Side-chain replacements in an antibody Fv against a Marinobacter cold-shock protein

Target, the Marinobacter cold-shock protein: MNDTASDWNEEFMKGKVLHFDPDTKAGLIKDHRGAEFPFSDDQVISSEDVQTGDEVNFRPKGSKKGPFASQIVPLTSGHKSATG

Starting Fv, heavy and light variable domains: VH: DVQLQESGPSLVKPSQTLSLTCSVTGDSSAADIFSWIRKFPGNRLEYMGYVFSKKDTVYNPSLKSRISITRDTSKNQYYLDLNSVTTEDTATYYCANLQLNYWGQGTLVTVSA VL: DIVLTQSPATLSVTPGNSVSLSCRASQSVGKVLHWYQQKSHESPRLLIKYASELESGIPSRFSGSGSGTDFTLSINSVETEDFGMYFCQQSDDLPKTFGGGTKLEIK

Predicted complex (target, then binder):
Amino acid sequence: MNDTASDWNEEFMKGKVLHFDPDTKAGLIKDHRGAEFPFSDDQVISSEDVQTGDEVNFRPKGSKKGPFASQIVPLTSGHKSATG
Amino acid sequence: DVQLQESGPSLVKPSQTLSLTCSVTGDSSAADIFSWIRKFPGNRLEYMGYVFSKKDTVYNPSLKSRISITRDTSKNQYYLDLNSVTTEDTATYYCANLQLNYWGQGTLVTVSA
Amino acid sequence: DIVLTQSPATLSVTPGNSVSLSCRASQSVGKVLHWYQQKSHESPRLLIKYASELESGIPSRFSGSGSGTDFTLSINSVETEDFGMYFCQQSDDLPKTFGGGTKLEIK
Repeated sequence: MNDTASDWNEEFMKGKVLHFDPDTKAGLIKDHRGAEFPFSDDQVISSEDVQTGDEVNFRPKGSKKGPFASQIVPLTSGHKSATG
Repeated sequence: DVQLQESGPSLVKPSQTLSLTCSVTGDSSAADIFSWIRKFPGNRLEYMGYVFSKKDTVYNPSLKSRISITRDTSKNQYYLDLNSVTTEDTATYYCANLQLNYWGQGTLVTVSA
Repeated sequence: DIVLTQSPATLSVTPGNSVSLSCRASQSVGKVLHWYQQKSHESPRLLIKYASELESGIPSRFSGSGSGTDFTLSINSVETEDFGMYFCQQSDDLPKTFGGGTKLEIK
């Protein structure tokens, strides 16, 4: 069976948030292969906003404009330097 | 379906600012990111950059002091400003999505005195 | 900047024959290397993404291979509509860069 490393498929993948703009609620995730997945905040399954550098699980979806990230689950979201 | 179309002047004088618009029509979202690319005479392609947000842009360092890429999300338009142009900026200018799999038709801009 | 060097600059082929086009990167780009076709008076068309993944709608006679610094685009049984320019493009490191192109022409 051929190994399909990148997935158009229904499986979750891991990636890192490269950009996030809390004003526009839009962002960009890059996976470990270097694939780039735009996303809207409404796809983030978390009570907190993601930040640049956060590692996430997400489901890639295809579109005519290229792939985008859906069902985004932060793996290590939260404060980078919590003191309180 | 998504359509990209570049527009702006076809002739610009040296030392002026080249200003182009990329109009995006069809099924698009606020998460979409669009880039500018140019093709020089002789078939050399140069990636120019993209805008993610007002404070988060990615520019080719070769253009960093002269380039500005902005967007108007209400109009679904993306703008290229290239300052202080010379004849070496003569090229066909394209807009494309971030993954570079959807491209506009391109617009030829000639820089000539 | 990562320099992509394509060879040969021009490749003449009789339709029906197979060809391979080379792209070499000045440093490793992993598999983040893409291939485009551009015909006269048209915009670039993505053929292969991530070194070996065929873009939707592209004929299966196109294929890609490689990783790191050495990449190949192969066209099995070239058809007359395949003639034009071919570019590789890397998105591993900023700025994104293109190769100088290979012109595929009829022999």

The site was a surface of strands, including target His19, Ala26 to Leu28 and Glu36 to Phe39, bordered by loops bearing Arg33, Lys64 and Lys65. The heavy-chain CDR-H2 covered the His19 end, CDR-H1 and CDR-H3 met the Lys65 loop, and the light chain lay against Arg33 to Glu36. Residues are numbered sequentially along each chain, not by an antibody scheme. However plausible, all structures and binding effects here were computed, not measured. Each variant was made from the baseline, the best design up to that point, and compared with it.

The light-chain K31E variant was predicted to perform on par with the baseline. Neither Lys31 nor the new glutamate held a steady target contact from this CDR-L1 position, which probably explains why reversing the charge mattered so little. Lysine stayed.

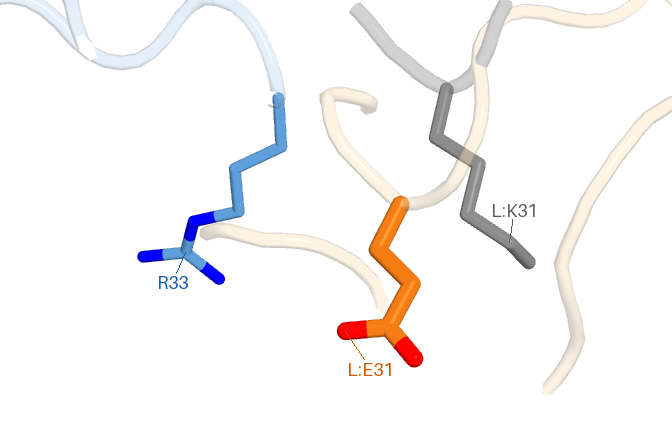
Light-chain K31E near target Arg33, with the old side chain gray, the new one orange and target residues blue. The close-ups each come from a single predicted structure, whose polar contacts are dashed; the text follows the consensus of the predictions, so the two can differ.

Heavy-chain N101D yielded a binder expected to grip the target less firmly than the baseline. Asn101, in CDR-H3, had no steady contact to lose, and the aspartate variant could not be placed with confidence. A charge may have been unwelcome near target Pro67, a largely nonpolar neighbor.

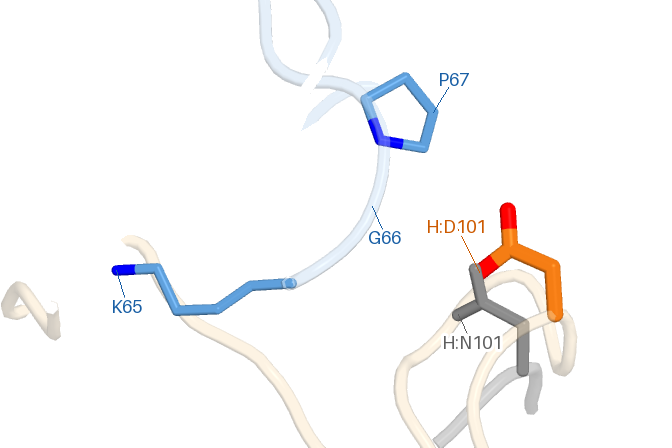
Heavy-chain N101D with target Lys65, Gly66 and Pro67.

The binder with light-chain Y50R underperformed the baseline in the predictions. The CDR-L2 tyrosine had rested against target Arg33 and Ala35, while arginine gave no reliable pose. Trading a flat ring for a positive charge beside another arginine plausibly cost packing and added repulsion.

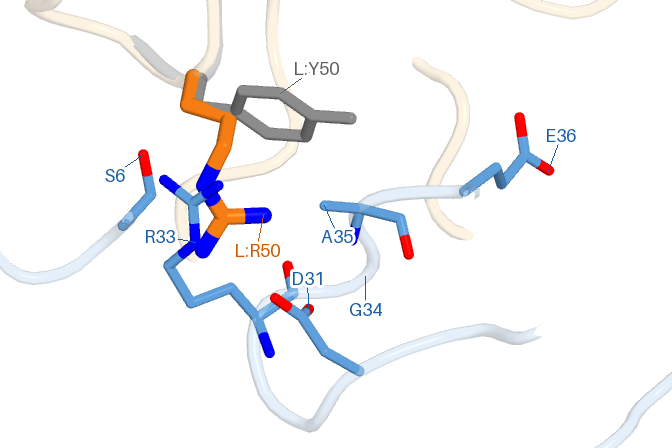
Light-chain Y50R, laid onto the baseline pose, with target Ser6, Asp31 and Arg33 to Glu36.

Where heavy-chain Y50W was made, predicted affinity slipped. Tyr50, in CDR-H2, had hydrogen-bonded to target His19, and with tryptophan the binding arrangement became uncertain. The larger ring lacks the hydroxyl and may have fitted the space poorly.

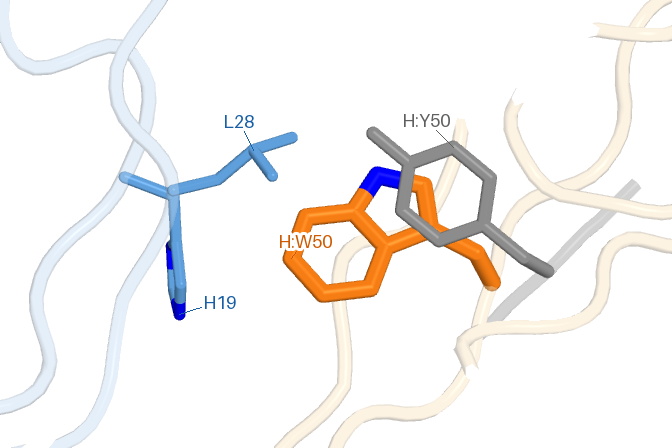
Heavy-chain Y50W with target His19 and Leu28.

The heavy-chain D27L mutant looked like a wash in the modelling. Asp27, in CDR-H1, had only grazed target Lys65. Leucine packed against that lysine, but heavy-chain Tyr102 lost its packing on target Lys64, so gain and loss may have cancelled. Aspartate was retained.

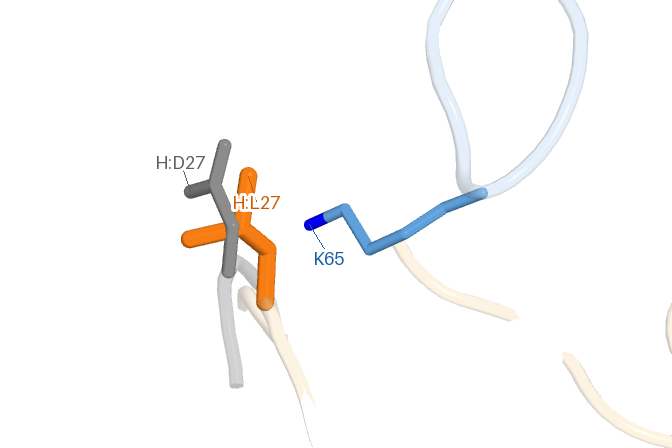
Heavy-chain D27L with target Lys65.

Against the target, the light-chain E53D variant was computed to do about as well as the baseline. Glu53, in CDR-L2, had formed a salt bridge with target Arg33. The shorter aspartate made no lasting contact, and light-chain Tyr50 also came away from Arg33. Those contacts apparently contributed little, though the replacement offered no gain and was dropped.

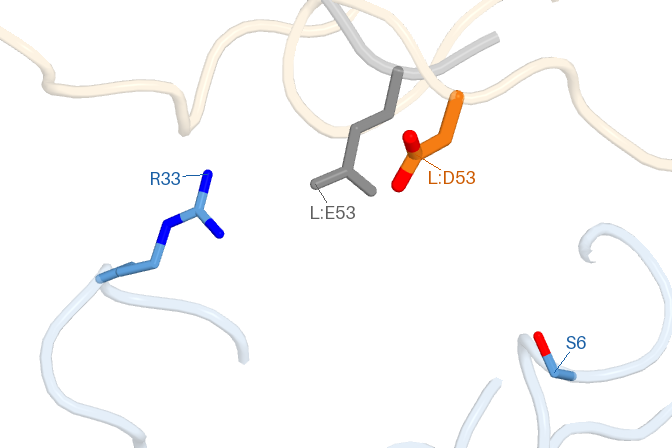
Light-chain E53D with target Ser6 and Arg33.

The heavy-chain D32S variant was predicted to perform worse than the baseline. Asp32, in CDR-H1, had both packed against target Lys65 and formed a salt bridge with it. Serine is neutral and shorter, and the variant had no dependable pose, suggesting that this charge pair helped hold the lysine loop.

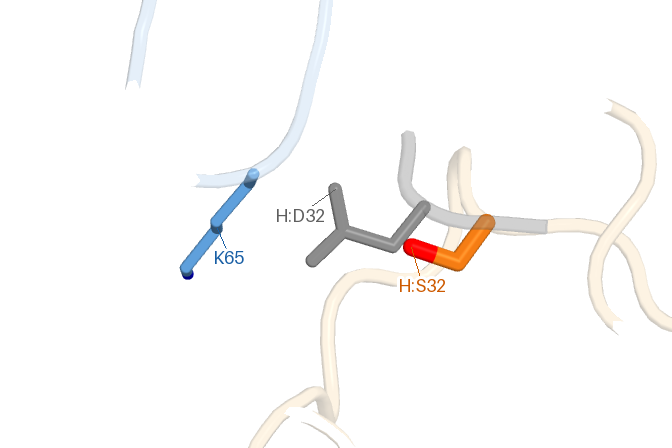
Heavy-chain D32S with target Lys65.

Heavy-chain S28E gave a binder expected to grip about as firmly as the baseline. Serine and glutamate alike merely brushed target Lys65 from this CDR-H1 position. An extra acid in the vicinity formed no salt bridge, and it was not kept.

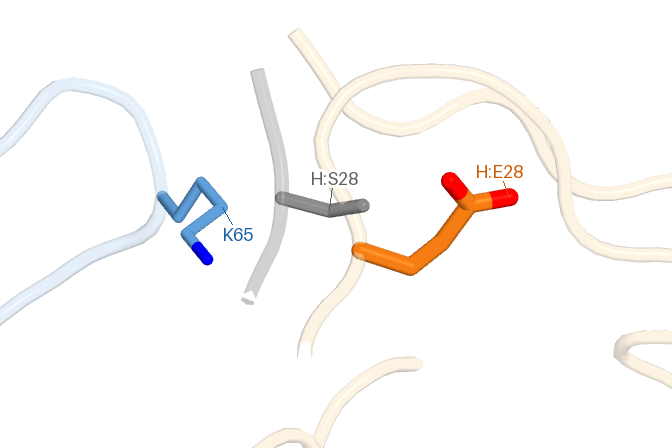
Heavy-chain S28E with target Lys65.

The binder with heavy-chain N101M was predicted to outbind the baseline. Where asparagine had made no steady contact, methionine packed against target Pro67. Heavy-chain Gln99 gained a hydrogen bond to the Pro67 backbone and heavy-chain Ala30 met target Thr24, while heavy-chain Tyr102 gave up its hydrogen bond and packing with target Lys64. A flexible nonpolar side chain seemed to suit the proline ring, consistent with the poorer result for aspartate. This variant became the baseline.

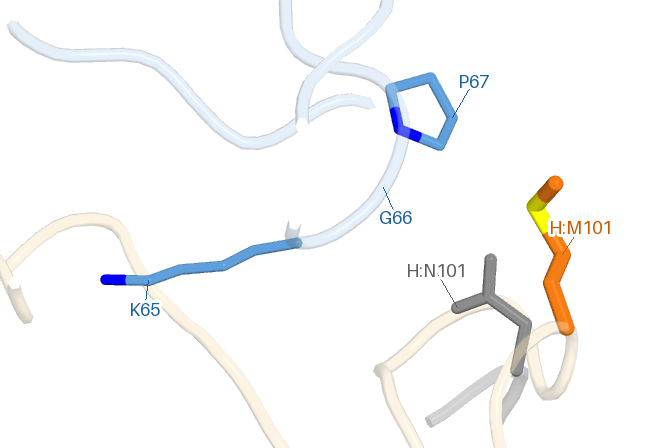
Heavy-chain N101M with target Lys65, Gly66 and Pro67.

With heavy-chain F52N, computed affinity fell sharply. Phe52, in CDR-H2, had covered target His19, Phe20, Ala26 and Gly27, and the asparagine variant could not be positioned reliably. Alanine and glycine leave a flat patch on the strand, which a small polar amide would probably cover poorly.

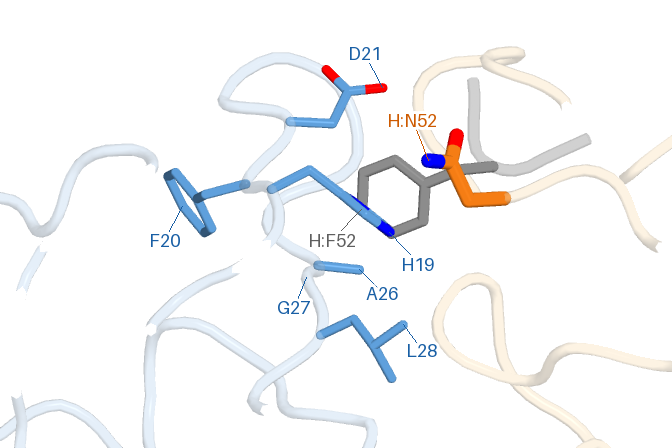
Heavy-chain F52N with target His19 to Asp21 and Ala26 to Leu28.

The heavy-chain D32K mutant looked like a large step backward in the predictions. It removed the aspartate that paired with and packed against target Lys65, and no trustworthy pose emerged. Serine had only withdrawn the attraction, whereas lysine would set like charges together, a likely reason for the heavier penalty.

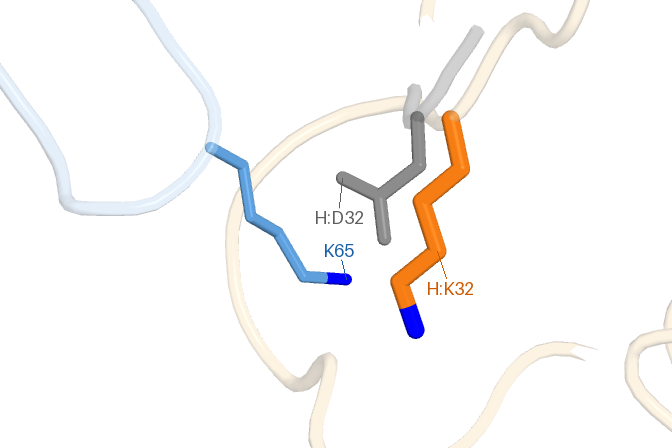
Heavy-chain D32K with target Lys65.

Against the target, the light-chain V32F variant was modelled as weaker than the baseline. Val32, in CDR-L1, had sat against target Gly34, and the phenylalanine variant's placement was doubtful. Packing on glycine means lying close to the backbone, so there may have been no room for a ring.

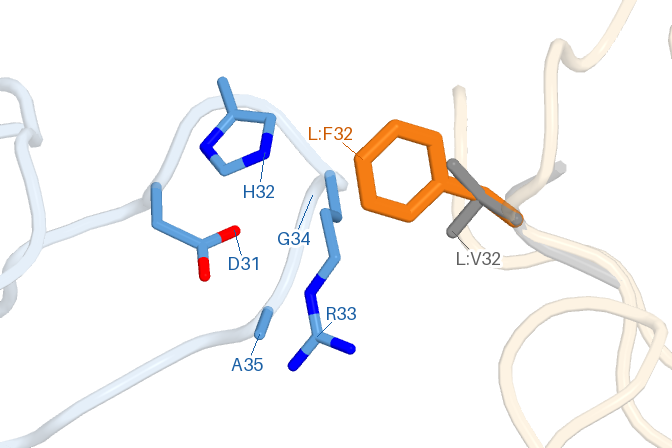
Light-chain V32F, laid onto the baseline pose, with target Asp31 to Ala35.

The heavy-chain Y50D variant was predicted to perform far worse than the baseline. By this stage Tyr50 touched target His19 and Leu28 only lightly, yet aspartate left the complex without a convincing pose. Such faint contacts did not explain so large a loss. A charge beside Leu28, or lost support for the CDR-H2 loop, might have been responsible.

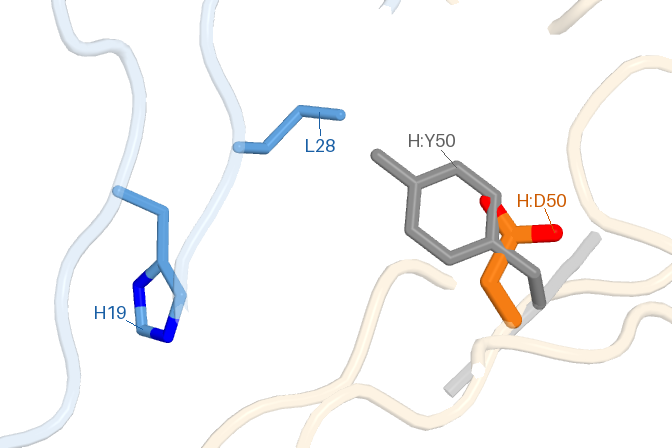
Heavy-chain Y50D with target His19 and Leu28.

Heavy-chain Y50L produced a binder expected to hold the target less firmly than the baseline. Leucine packed on target Leu28, which tyrosine had only skimmed, but the pose shifted. New packing joined heavy-chain Ile33 to target Pro38, heavy-chain Val58 to target His19, and light-chain Leu94 to target Leu18. Meanwhile heavy-chain Ala30 left target Thr24, and target Lys65 lost its salt bridge with heavy-chain Asp32 and its hydrogen bond to the heavy-chain Asp27 backbone. Since larger, charged and aliphatic replacements all fared worse, tyrosine may have helped set the docking geometry.

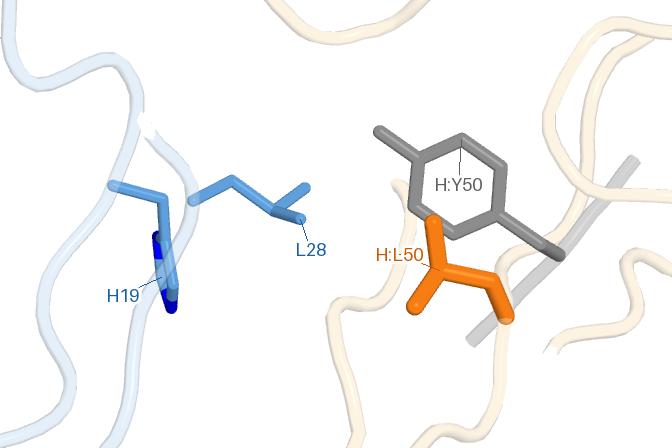
Heavy-chain Y50L with target His19 and Leu28.

The binder with heavy-chain D56F outbound the baseline in the calculations. Asp56, in CDR-H2, had hydrogen-bonded to and packed on target His19. Phenylalanine gave up the bond but lay against His19 and Asp21. Heavy-chain Ser53 gained a hydrogen bond to target Asp21, heavy-chain Lys55 formed a salt bridge with target Asp23, and heavy-chain Ile33 moved from target Leu28 to Pro38. Covering the histidine while removing an acid from an acidic neighborhood plausibly let the loop settle better. The baseline now carried heavy-chain N101M+D56F.

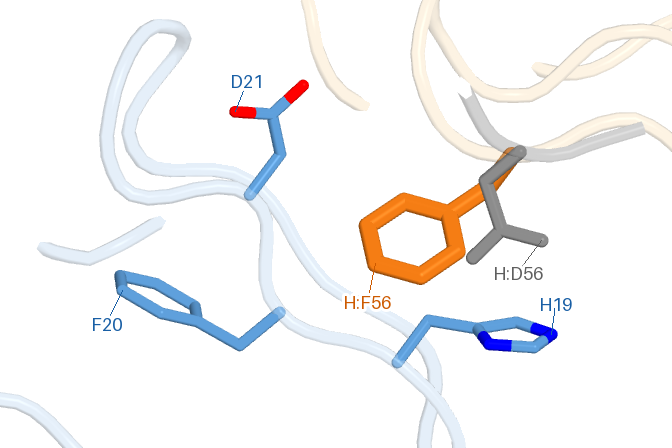
Heavy-chain D56F with target His19, Phe20 and Asp21.

When light-chain K31E was made on this baseline, predicted affinity was preserved. As before, neither side chain engaged the target steadily, and lysine was left in place.

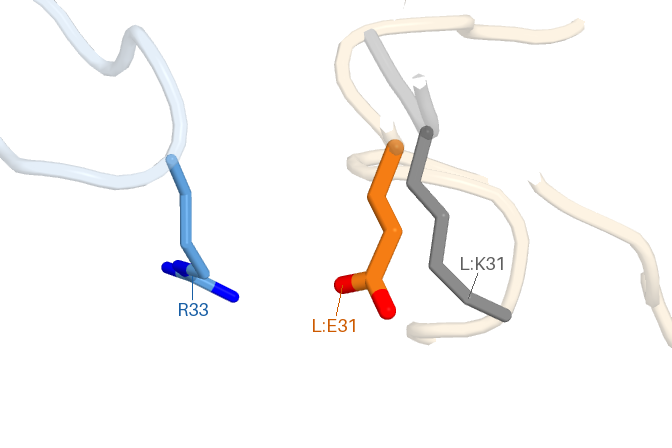
Light-chain K31E with target Arg33.

The heavy-chain F52L mutant looked like a large improvement in the modelling. Phe52 had been packing on target His19, Ala26 and Gly27, and leucine kept only the Ala26 and Gly27 patch, so the contacts alone did not account for the gain. Leucine preserves the nonpolar character that asparagine lacked, and its smaller size may have fitted better now that heavy-chain Phe56 also lay against His19. It was tested only with Phe56 present, so that dependence remained a guess. The replacement joined the baseline.

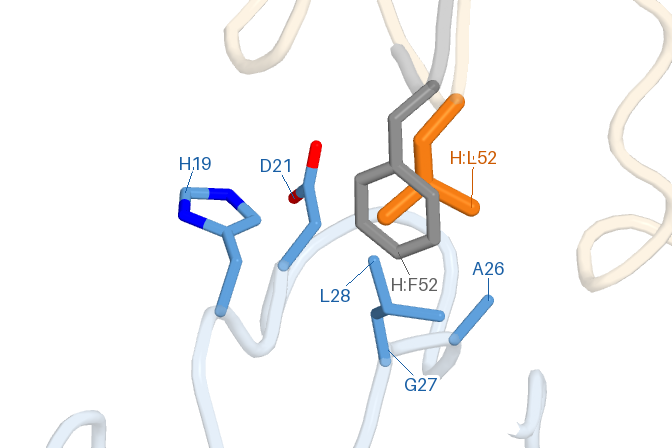
Heavy-chain F52L with target His19, Asp21, Ala26, Gly27 and Leu28.

Against the target, the light-chain K31E variant of the updated baseline was again predicted to perform about the same. Lysine and glutamate both remained without a stable partner despite the heavy-chain changes, and the replacement was not adopted.

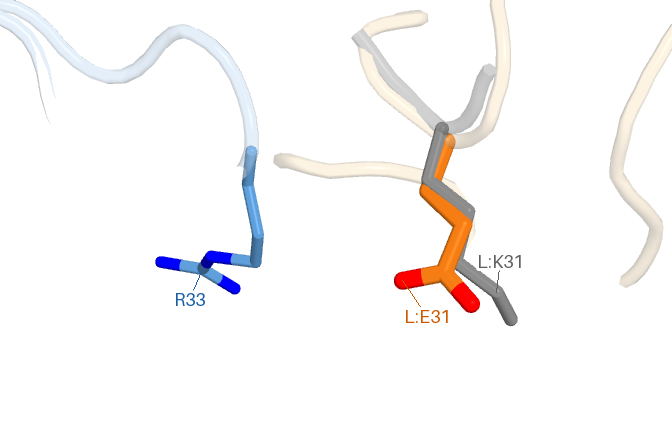
Light-chain K31E beside target Arg33.

The best design overall carried heavy-chain F52L+D56F+N101M with an unchanged light chain. It was predicted to bind far better than the starting Fv, and its interface was modelled with confidence.

Final Fv: VH: DVQLQESGPSLVKPSQTLSLTCSVTGDSSAADIFSWIRKFPGNRLEYMGYVLSKKFTVYNPSLKSRISITRDTSKNQYYLDLNSVTTEDTATYYCANLQLMYWGQGTLVTVSA VL: DIVLTQSPATLSVTPGNSVSLSCRASQSVGKVLHWYQQKSHESPRLLIKYASELESGIPSRFSGSGSGTDFTLSINSVETEDFGMYFCQQSDDLPKTFGGGTKLEIK

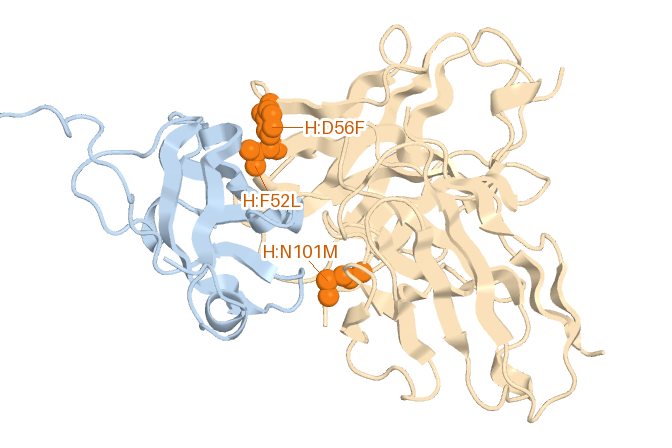
The whole final complex, with the target pale blue, the binder pale orange and side chains that differ from the start as orange spheres.

Taken together, the predictions favored nonpolar cover for the target's strands and a well-placed acid for its lysine loop. In the heavy chain, that meant leucine at 52 over target Ala26 and Gly27, phenylalanine at 56 on target His19, methionine at 101 on target Pro67, and aspartate at 32 paired with target Lys65. Tyrosine was preferred at heavy-chain 50 despite its slight direct contact. In the light chain, the predictions favored Tyr50 against target Arg33 and Ala35, and the compact Val32 against target Gly34. The final model also had heavy-chain Asn97 and Gln99 hydrogen-bonding to the target backbone and light-chain Lys96 paired with target Glu36, though these were never varied.

The predictions disfavored a small polar residue at heavy-chain 52, an acid at heavy-chain 50 or 101, loss or reversal of the charge at heavy-chain 32, arginine at light-chain 50 and a bulky ring at light-chain 32. The replacements tried at heavy-chain 27 and 28 and light-chain 31 and 53 made little computed difference, so an acid merely placed near a basic target residue was not enough to improve predicted binding.